# Mutating a nanobody against a YdaS/YdaT antitoxin

The target is a YdaS/YdaT antitoxin from a toxin-antitoxin system of Comamonadaceae bacteria. The site is a mostly helical surface with a few loop residues, and the binder is a 121-residue nanobody.

Target sequence: MTTATTEDDKASMKDVAIKAIKLLGGPVEAQRKVQAPTYQSVQSWASNGVPPRYCIRVSELTGIRLDELRPNDWDRYWIAPSAAQPKEASNV

Starting nanobody: QVQLVESGGGLVQAGGSLRLSCAASGYSVDNLLIGWFRQAPGKEREGVAAMTGLVGQPLYADSVKGRFTISRDKGKNTVYLQMDSLKPEDTATYYCAAIDIERNSTEYQHWGQGTQVTVSS

This is the structural model for those sequences.
């Protein structure tokens, strides 16, 4: 049985981020389209993947799936248990 | 402000089907990621399915893949959850929730009141 490693998933996530930036028109246009703070922060996606908070907008603009943008943890952000609900006064 | 209203819950026999509706108002479903969550007594709330706005990408939890189908009707500004092959362990209060796509957030900000689904064995 072969299991994917964190390195393989991160490499895929980097490649997809590069594709997304290209589809958005490069770092400057991507910054404008997703309202990122700087184009340099968008450039960092090529090393780190698209940050979760931008993934929905990137997906809508490019057609790239959320589970392609973040293959390891997309479910944690968009269909996770209690973590998807805003925290209020805790049960403790 | 976004308001979400669930409907379609009820009592059903194991193996049966229900369709839940999440009617949105105040904002177009094209600009929302709509998710369905469920919570049984004594358990953590868990995500079941979600659908992205204009692209319409469906996402499913492993526990419901092949049995549940999320869809939408843009004309009614409504997202549906078709639940087939229901099991007693699907018994829960089901909530719809939304992320405003333009907020650049991962947190569901808007929640409906919930609708009860009970699956008898």
């Amino acid at each position: 049985m072969t299991t994917a490693t964190t390195e393989d998933d991160k490499a895929s996530m980097k490649d997809v981020a590069i594709k997304a930036i290209k589809l958005l028109g490069g770092p400057v246009e991507a910054q404008r389209k997703v309202q990122a703070p700087t184009y340099q922060s968008v450039q960092s996606w090529a090393s780190n993947g698209v940050p979760p908070r931008y993934c929905i907008r990137v997906s809508e603009l490019t057609g790239i799936r959320l589970d392609e943008l973040r293959p390891n943890d997309w479910d944690r952000y968009w269909i996770a248990p209690s973590a998807a609900q805003p925290k209020e006064a805790s049960n403790v | 402000q976004v308001q979400l209203v669930e409907s379609g819950g009820g009592l059903v026999q194991a193996g049966g089907s229900l369709r839940l509706s999440c009617a949105a108002s105040g904002y177009s479903v094209d600009n929302l990621l709509i998710g369905w969550f469920r919570q049984a007594p004594g358990k953590e709330r868990e995500g079941v399915a979600a659908m992205t706005g204009l692209v319409g990408q469906p996402l499913y939890a492993d526990s419901v893949k092949g049995r549940f189908t999320i869809s939408r009707d843009k004309g009614k500004n409504t997202v549906y959850l078709q639940m087939d092959s229901l099991k007693p362990e699907d018994t829960a209060t089901y909530y719809c929730a939304a992320i405003d796509i333009e907020r650049n957030s991962t947190e569901y900000q808007h929640w409906g009141q919930g609708t009860q689904v009970t699956v008898s064995s």

Every structure and effect on binding described here comes from computation, not experiment. Numbering runs sequentially along each chain rather than following an antibody scheme. Each variant is made from the template, meaning the best design so far.

## I101V

Binder I101, in the CDR3 loop, rests against target I56, R57 and E60.

Q: Does I101V give the target a stronger predicted partner than the template?

A: No, a roughly equivalent one, so the template stays. Valine reaches the same residues, and binder E102 adds packing with target R57. Isoleucine's extra carbon seems dispensable here.

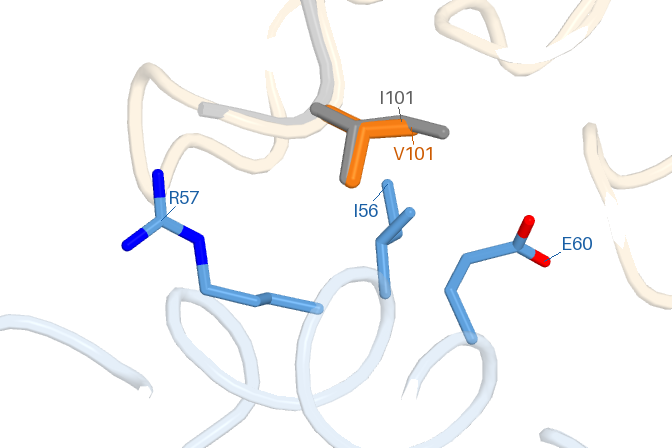
I101V, with the old side chain gray, the new one orange, and target I56, R57 and E60 blue. Dashes in these pictures mark polar contacts in a single prediction; the text counts only contacts that most of the models share.

## P58A/E107R

Binder P58, in CDR2, only grazes target R65, while E107, in CDR3, brushes target P86.

Q: How should this variant rank against the template in predicted binding?

A: Above it, and it becomes the template. The A58 backbone hydrogen-bonds to target R65, and R107 lies against target P86. Binder Q57 gains a bond to the target I64 backbone, while G53 loses its bond to target E60. Replacing proline frees a backbone NH, which may help, but neither mutation is tested alone.

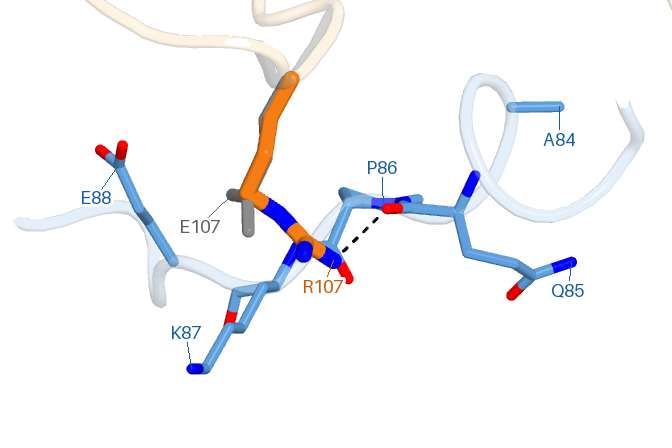
E107R beside target residues A84 through E88.

## L33Y/T106R

Binder L33, in CDR1, touches target I56. In CDR3, T106 sits against target P52 and Y77.

Q: True or false: this variant is predicted to bind less tightly than the template.

A: True, far less tightly. The nanobody cannot be placed reliably, so there are no new contacts to interpret. Either larger side chain might crowd the interface.

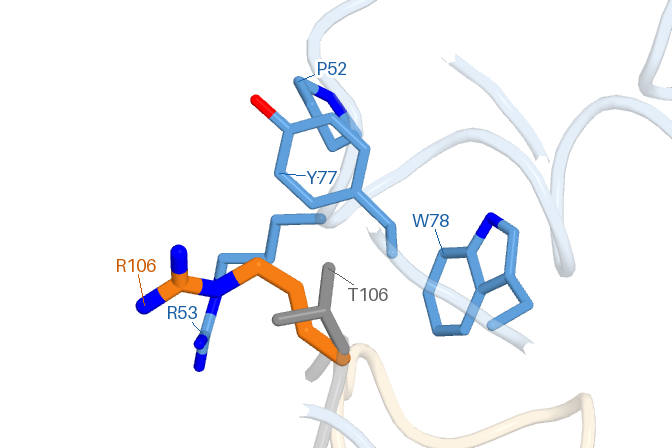
T106R with target P52, R53, Y77 and W78.

## Q57W/S105Y

Binder Q57, in CDR2, touches target R65 and hydrogen-bonds to target S59 and the I64 and L66 backbones. Binder S105, in CDR3, skims target R53 and I56.

Q: What is the predicted consequence for binding?

A: Greatly reduced binding. W57 still touches target R65, but trades glutamine's bonds for packing on target G63 and a bond to its backbone. Y105 stays marginal. The lost polar network is a plausible cause, though the tyrosine may contribute.

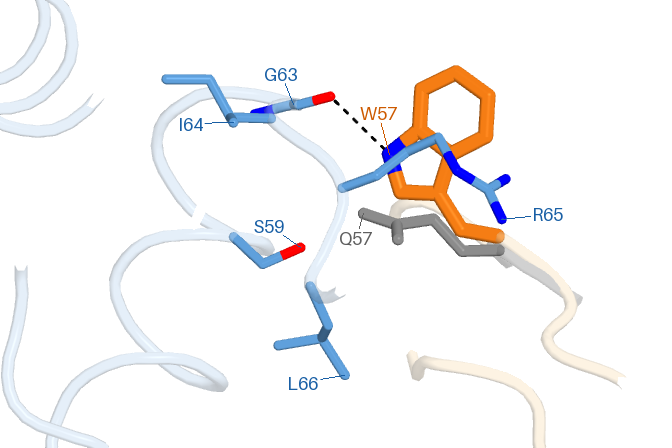
Q57W with target S59 and G63 through L66.

## T52N/L59M

In CDR2, binder T52 hydrogen-bonds to target E60 and touches target L66. Binder L59 nestles against target L66, W74 and I79.

Q: Is this variant expected to be a stronger partner than the template?

A: No, a weaker one. M59 keeps leucine's partners, while N52 bonds to target S59 and only packs against E60. Binder G53 regains its bond to target E60, but Q57 and A58 lose theirs to target I64 and R65, suggesting an unfavorable shift in CDR2.

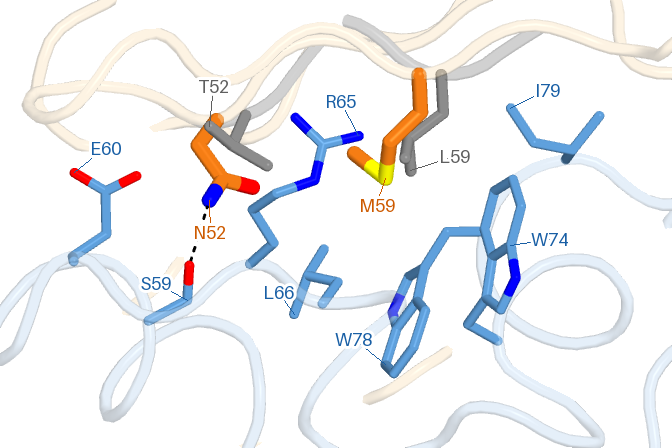
T52N and L59M among target residues including S59, E60, L66 and W74.

## Y108D

Binder Y108, in CDR3, hydrogen-bonds to the target W78 backbone and leans on target W78 and A83.

Q: Where does Y108D rank in modelled binding?

A: Far below the template, with no dependable binding arrangement. Aspartate lacks tyrosine's ring, reach and hydrogen-bond donor, so the mutation probably removes an anchor.

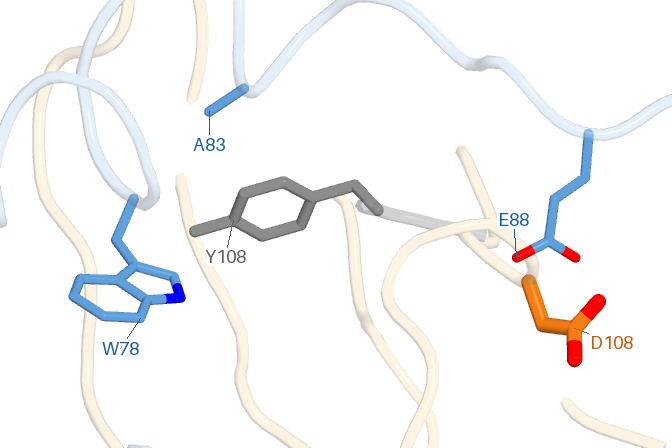
Y108D laid onto the earlier design's pose, with target W78, A83 and E88.

## I101Y

Binder I101 lies across target I56, R57 and E60, and this mutation puts a ring in its place.

Q: True or false: I101Y loosens predicted binding.

A: True. Tyrosine meets the same residues, and binder L33 even gains contact with target W78. The contacts do not explain the drop, though the ring may be too bulky to sit comfortably.

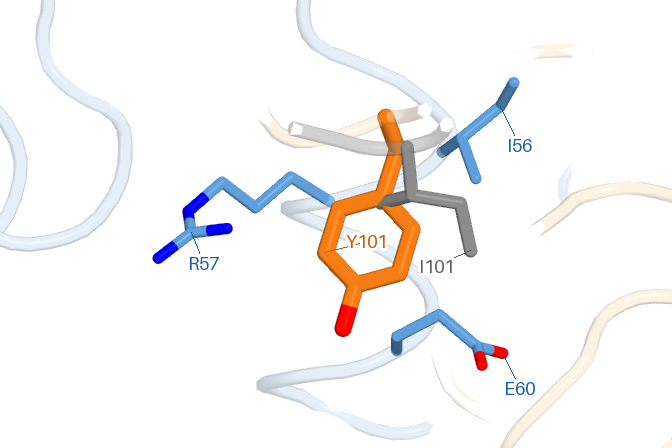
I101Y against target I56, R57 and E60.

## V55L/N104D

Binder V55, in CDR2, touches target E60 and bonds to it through its own backbone. Binder N104, in CDR3, bonds to the target V34 backbone and rests on target Y54.

Q: In short, what happens to computed binding?

A: It is reduced. L55 touches target E60 and G63 but loses the bond, and D104 has no lasting contact. Binder S105 gains contacts with target P52, R53 and I56, while I101 and E102 lose contacts with target R57. Aspartate cannot donate a hydrogen bond as asparagine does, which may unsettle CDR3, although either mutation could be responsible.

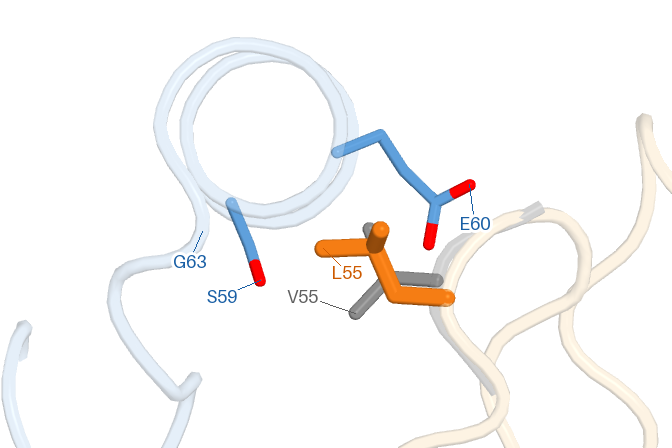
V55L near target S59, E60 and G63.

## L54F/R103V

Binder L54, in CDR2, bonds through its backbone to target E60. Binder R103, in CDR3, hardly reaches target R57.

Q: Does this pair make a stronger predicted partner?

A: No, a weaker one. F54 keeps the backbone bond, V103 remains peripheral, and binder G53 regains its bond to target E60. Nothing in these contacts accounts for the decline.

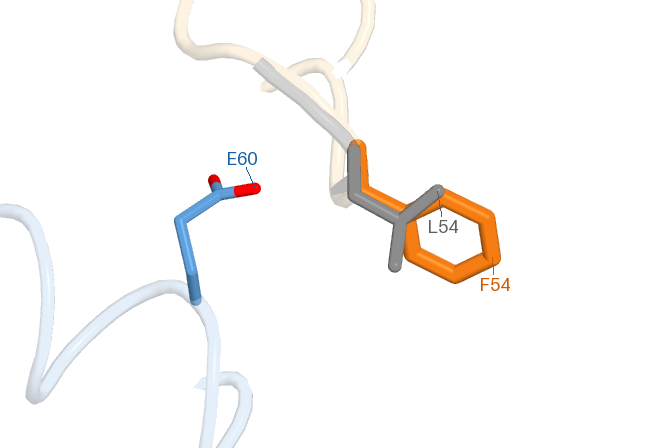
L54F beside target E60.

## L33F/V55T

Binder L33 meets target I56, while V55 holds target E60 through packing and a backbone hydrogen bond.

Q: How does the variant's predicted binding rank?

A: Above the template, which it replaces. F33 spans target I56, L66 and W78, and T55 adds a side-chain bond to target E60. Binder G53, N104 and S105 gain bonds to target E60, R57 and R53 respectively, while T52 loses contact with target L66 and Q57 its bond to target I64. Both fuller hydrophobic packing and a hydroxyl beside the glutamate could contribute.

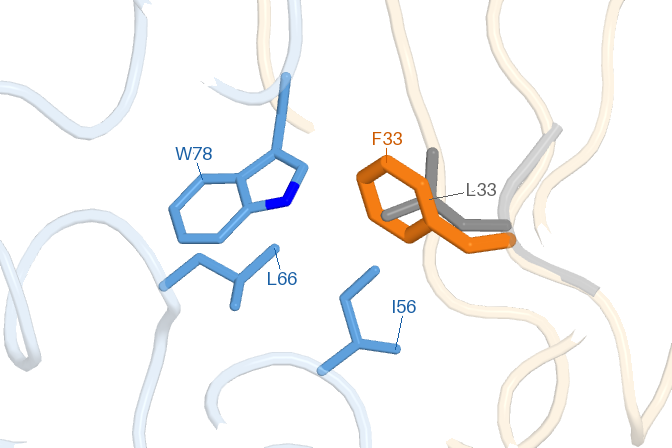
L33F with target I56, L66 and W78.

## Y108S

In the new template, binder Y108 lies against target W78 and bonds to its backbone.

Q: True or false: Y108S is expected to bind less tightly.

A: True, by a wide margin, and no trustworthy pose emerges. Serine keeps a hydroxyl, but presumably cannot reach the target backbone or replace the ring's packing.

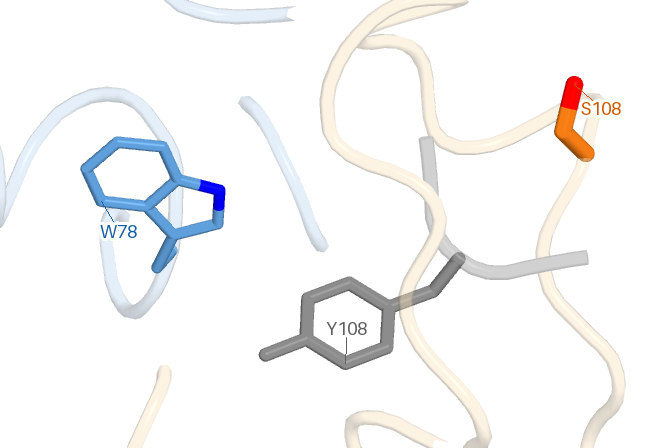
Y108S laid onto the earlier design's pose, beside target W78.

## I101M

Binder I101 presents a branched side chain to target I56, R57 and E60; methionine is unbranched.

Q: How would you summarise the predicted effect?

A: Reduced binding. M101 touches target I56 and E60, but a backbone bond replaces its packing with target R57, and binder N104 loses its bond to that arginine. A longer, more flexible chain may fit less snugly.

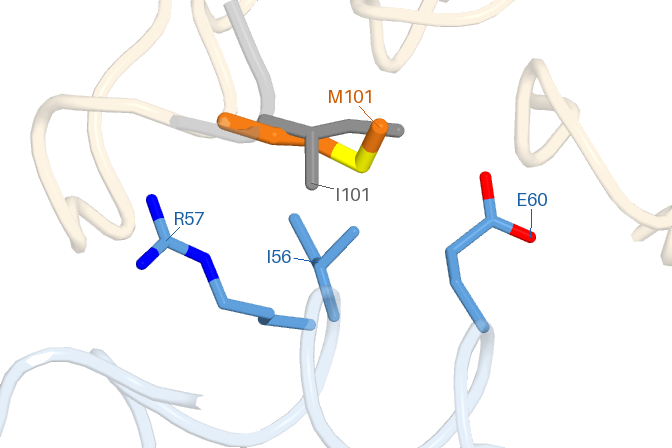
I101M with target I56, R57 and E60.

## F33L/G53K

Binder F33 covers target I56, L66 and W78. The backbone of G53, in CDR2, bonds to target E60.

Q: Is the modelled variant a stronger partner than the template?

A: No, a weaker one. L33 touches target I56 and W78 but not L66, and K53 keeps the backbone bond. Reduced packing may matter, but so may losing glycine's flexibility.

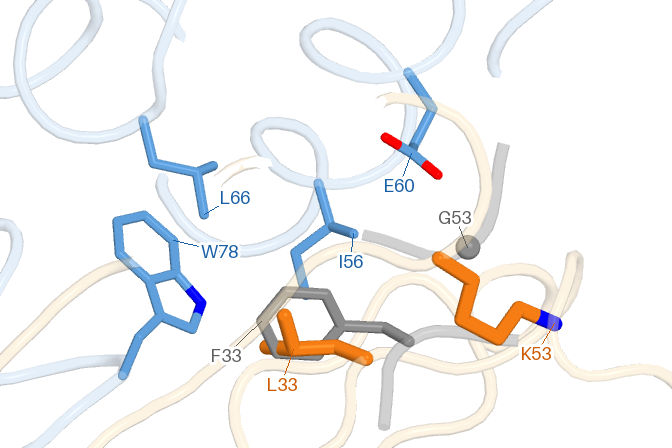
F33L and G53K with target I56, E60, L66 and W78.

## Y108R

Arginine here replaces binder Y108, the ring that touches target W78 and bonds to its backbone.

Q: Where does this variant rank in computed binding?

A: Far below the template. The nanobody adopts a different pose, in which R108 makes no persistent target contact. Length and hydrogen-bond donors apparently cannot substitute for tyrosine's ring and hydroxyl together.

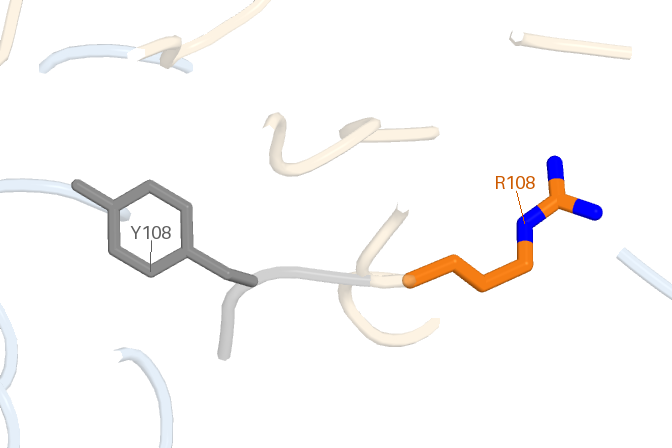
Y108R with the old binder laid onto the new pose, where no target residue is close enough to draw.

## I101V on the current template

Binder I101 still contacts target I56, R57 and E60, but the template now carries L33F/V55T/P58A/E107R.

Q: True or false: I101V is predicted to bind less tightly here.

A: False; predicted binding is tighter, and this variant becomes the template. V101 keeps target I56 and R57 but leaves E60, against which binder L54 now packs. The same mutation is about neutral in the starting design, so its benefit seems to depend on the intervening changes.

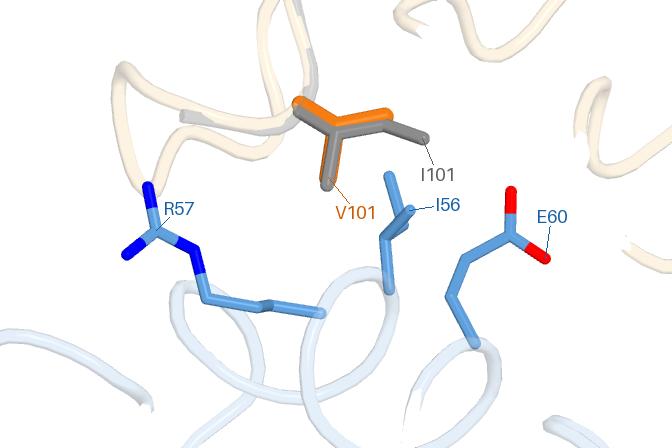
I101V alongside target I56, R57 and E60.

## V101D

Binder V101 offers a small nonpolar surface to target I56 and R57.

Q: What does V101D do to predicted binding?

A: It reduces it. D101 makes a backbone bond to target R57 but gives up valine's packing and brings a negative charge near target E60. Binder L54 loses its packing on that glutamate, while N104 gains contact with target R53. Repulsion and lost packing are likely causes.

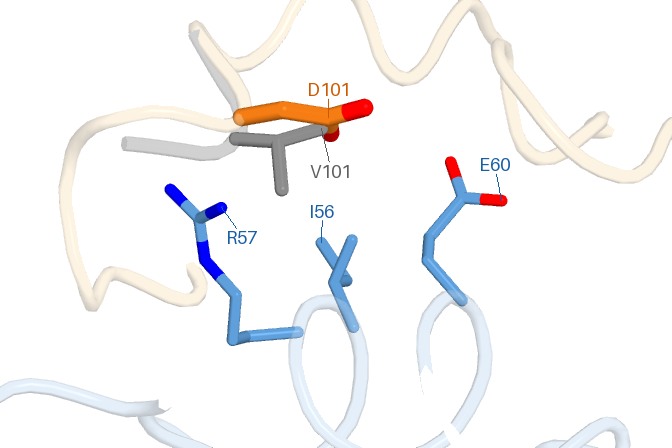
V101D near target I56, R57 and E60.

## A50W/L54R

In CDR2, binder A50 lightly brushes target W78 and I79. Binder L54 touches target E60 and makes a backbone bond to it.

Q: Does this pair give the target a stronger predicted partner?

A: No, a far weaker one. W50 packs against target W78 and I79 and bonds to the W78 backbone, while R54 keeps only its backbone bond. Binder T52 loses packing with target E60, although V101, T106 and W111 gain contacts with target E60, W78 and P86 respectively. These contacts do not explain so large a drop, and the two mutations cannot be separated.

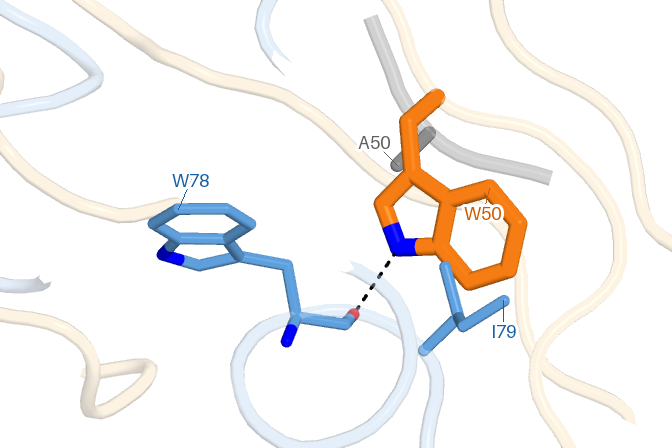
A50W beside target W78 and I79.

## The best design

The best design carries L33F/V55T/P58A/I101V/E107R. It has a confidently modelled interface and ranks far above the starting nanobody in predicted binding.

Final sequence: QVQLVESGGGLVQAGGSLRLSCAASGYSVDNLFIGWFRQAPGKEREGVAAMTGLTGQALYADSVKGRFTISRDKGKNTVYLQMDSLKPEDTATYYCAAIDVERNSTRYQHWGQGTQVTVSS

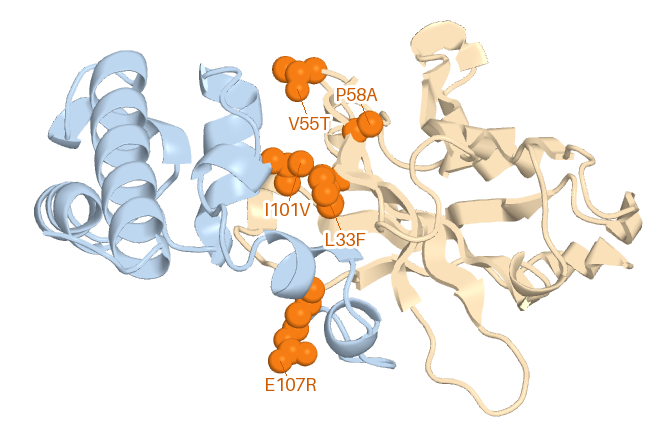
The final complex, with the target pale blue, the binder pale orange, and side chains that differ from the start as orange spheres.

## What this target wants from a binder

The predictions most clearly favor tyrosine at binder position 108, bonding to the target W78 backbone. Aspartate, serine and arginine all fare far worse. At binder position 101, beside target I56 and R57, they favor a compact, branched, nonpolar side chain: valine matches or beats isoleucine, while tyrosine, methionine and aspartate fall short.

The other preferences rest on paired mutations and are less certain. The best model covers target I56, L66 and W78 with binder F33, and surrounds target E60 with the backbone of binder residues 53 to 55 and the T55 hydroxyl. It keeps the amides of binder Q57 and N104, which bond to target backbone, and carries A58 and R107 together. Framework contacts, including binder G47 with target I79, are present but untested.

Overall, the predictions favor preserving these hydrogen bonds, avoiding negative charge beside target E60, and being wary of bulk in CDR2, where both tryptophan-bearing variants rank far lower.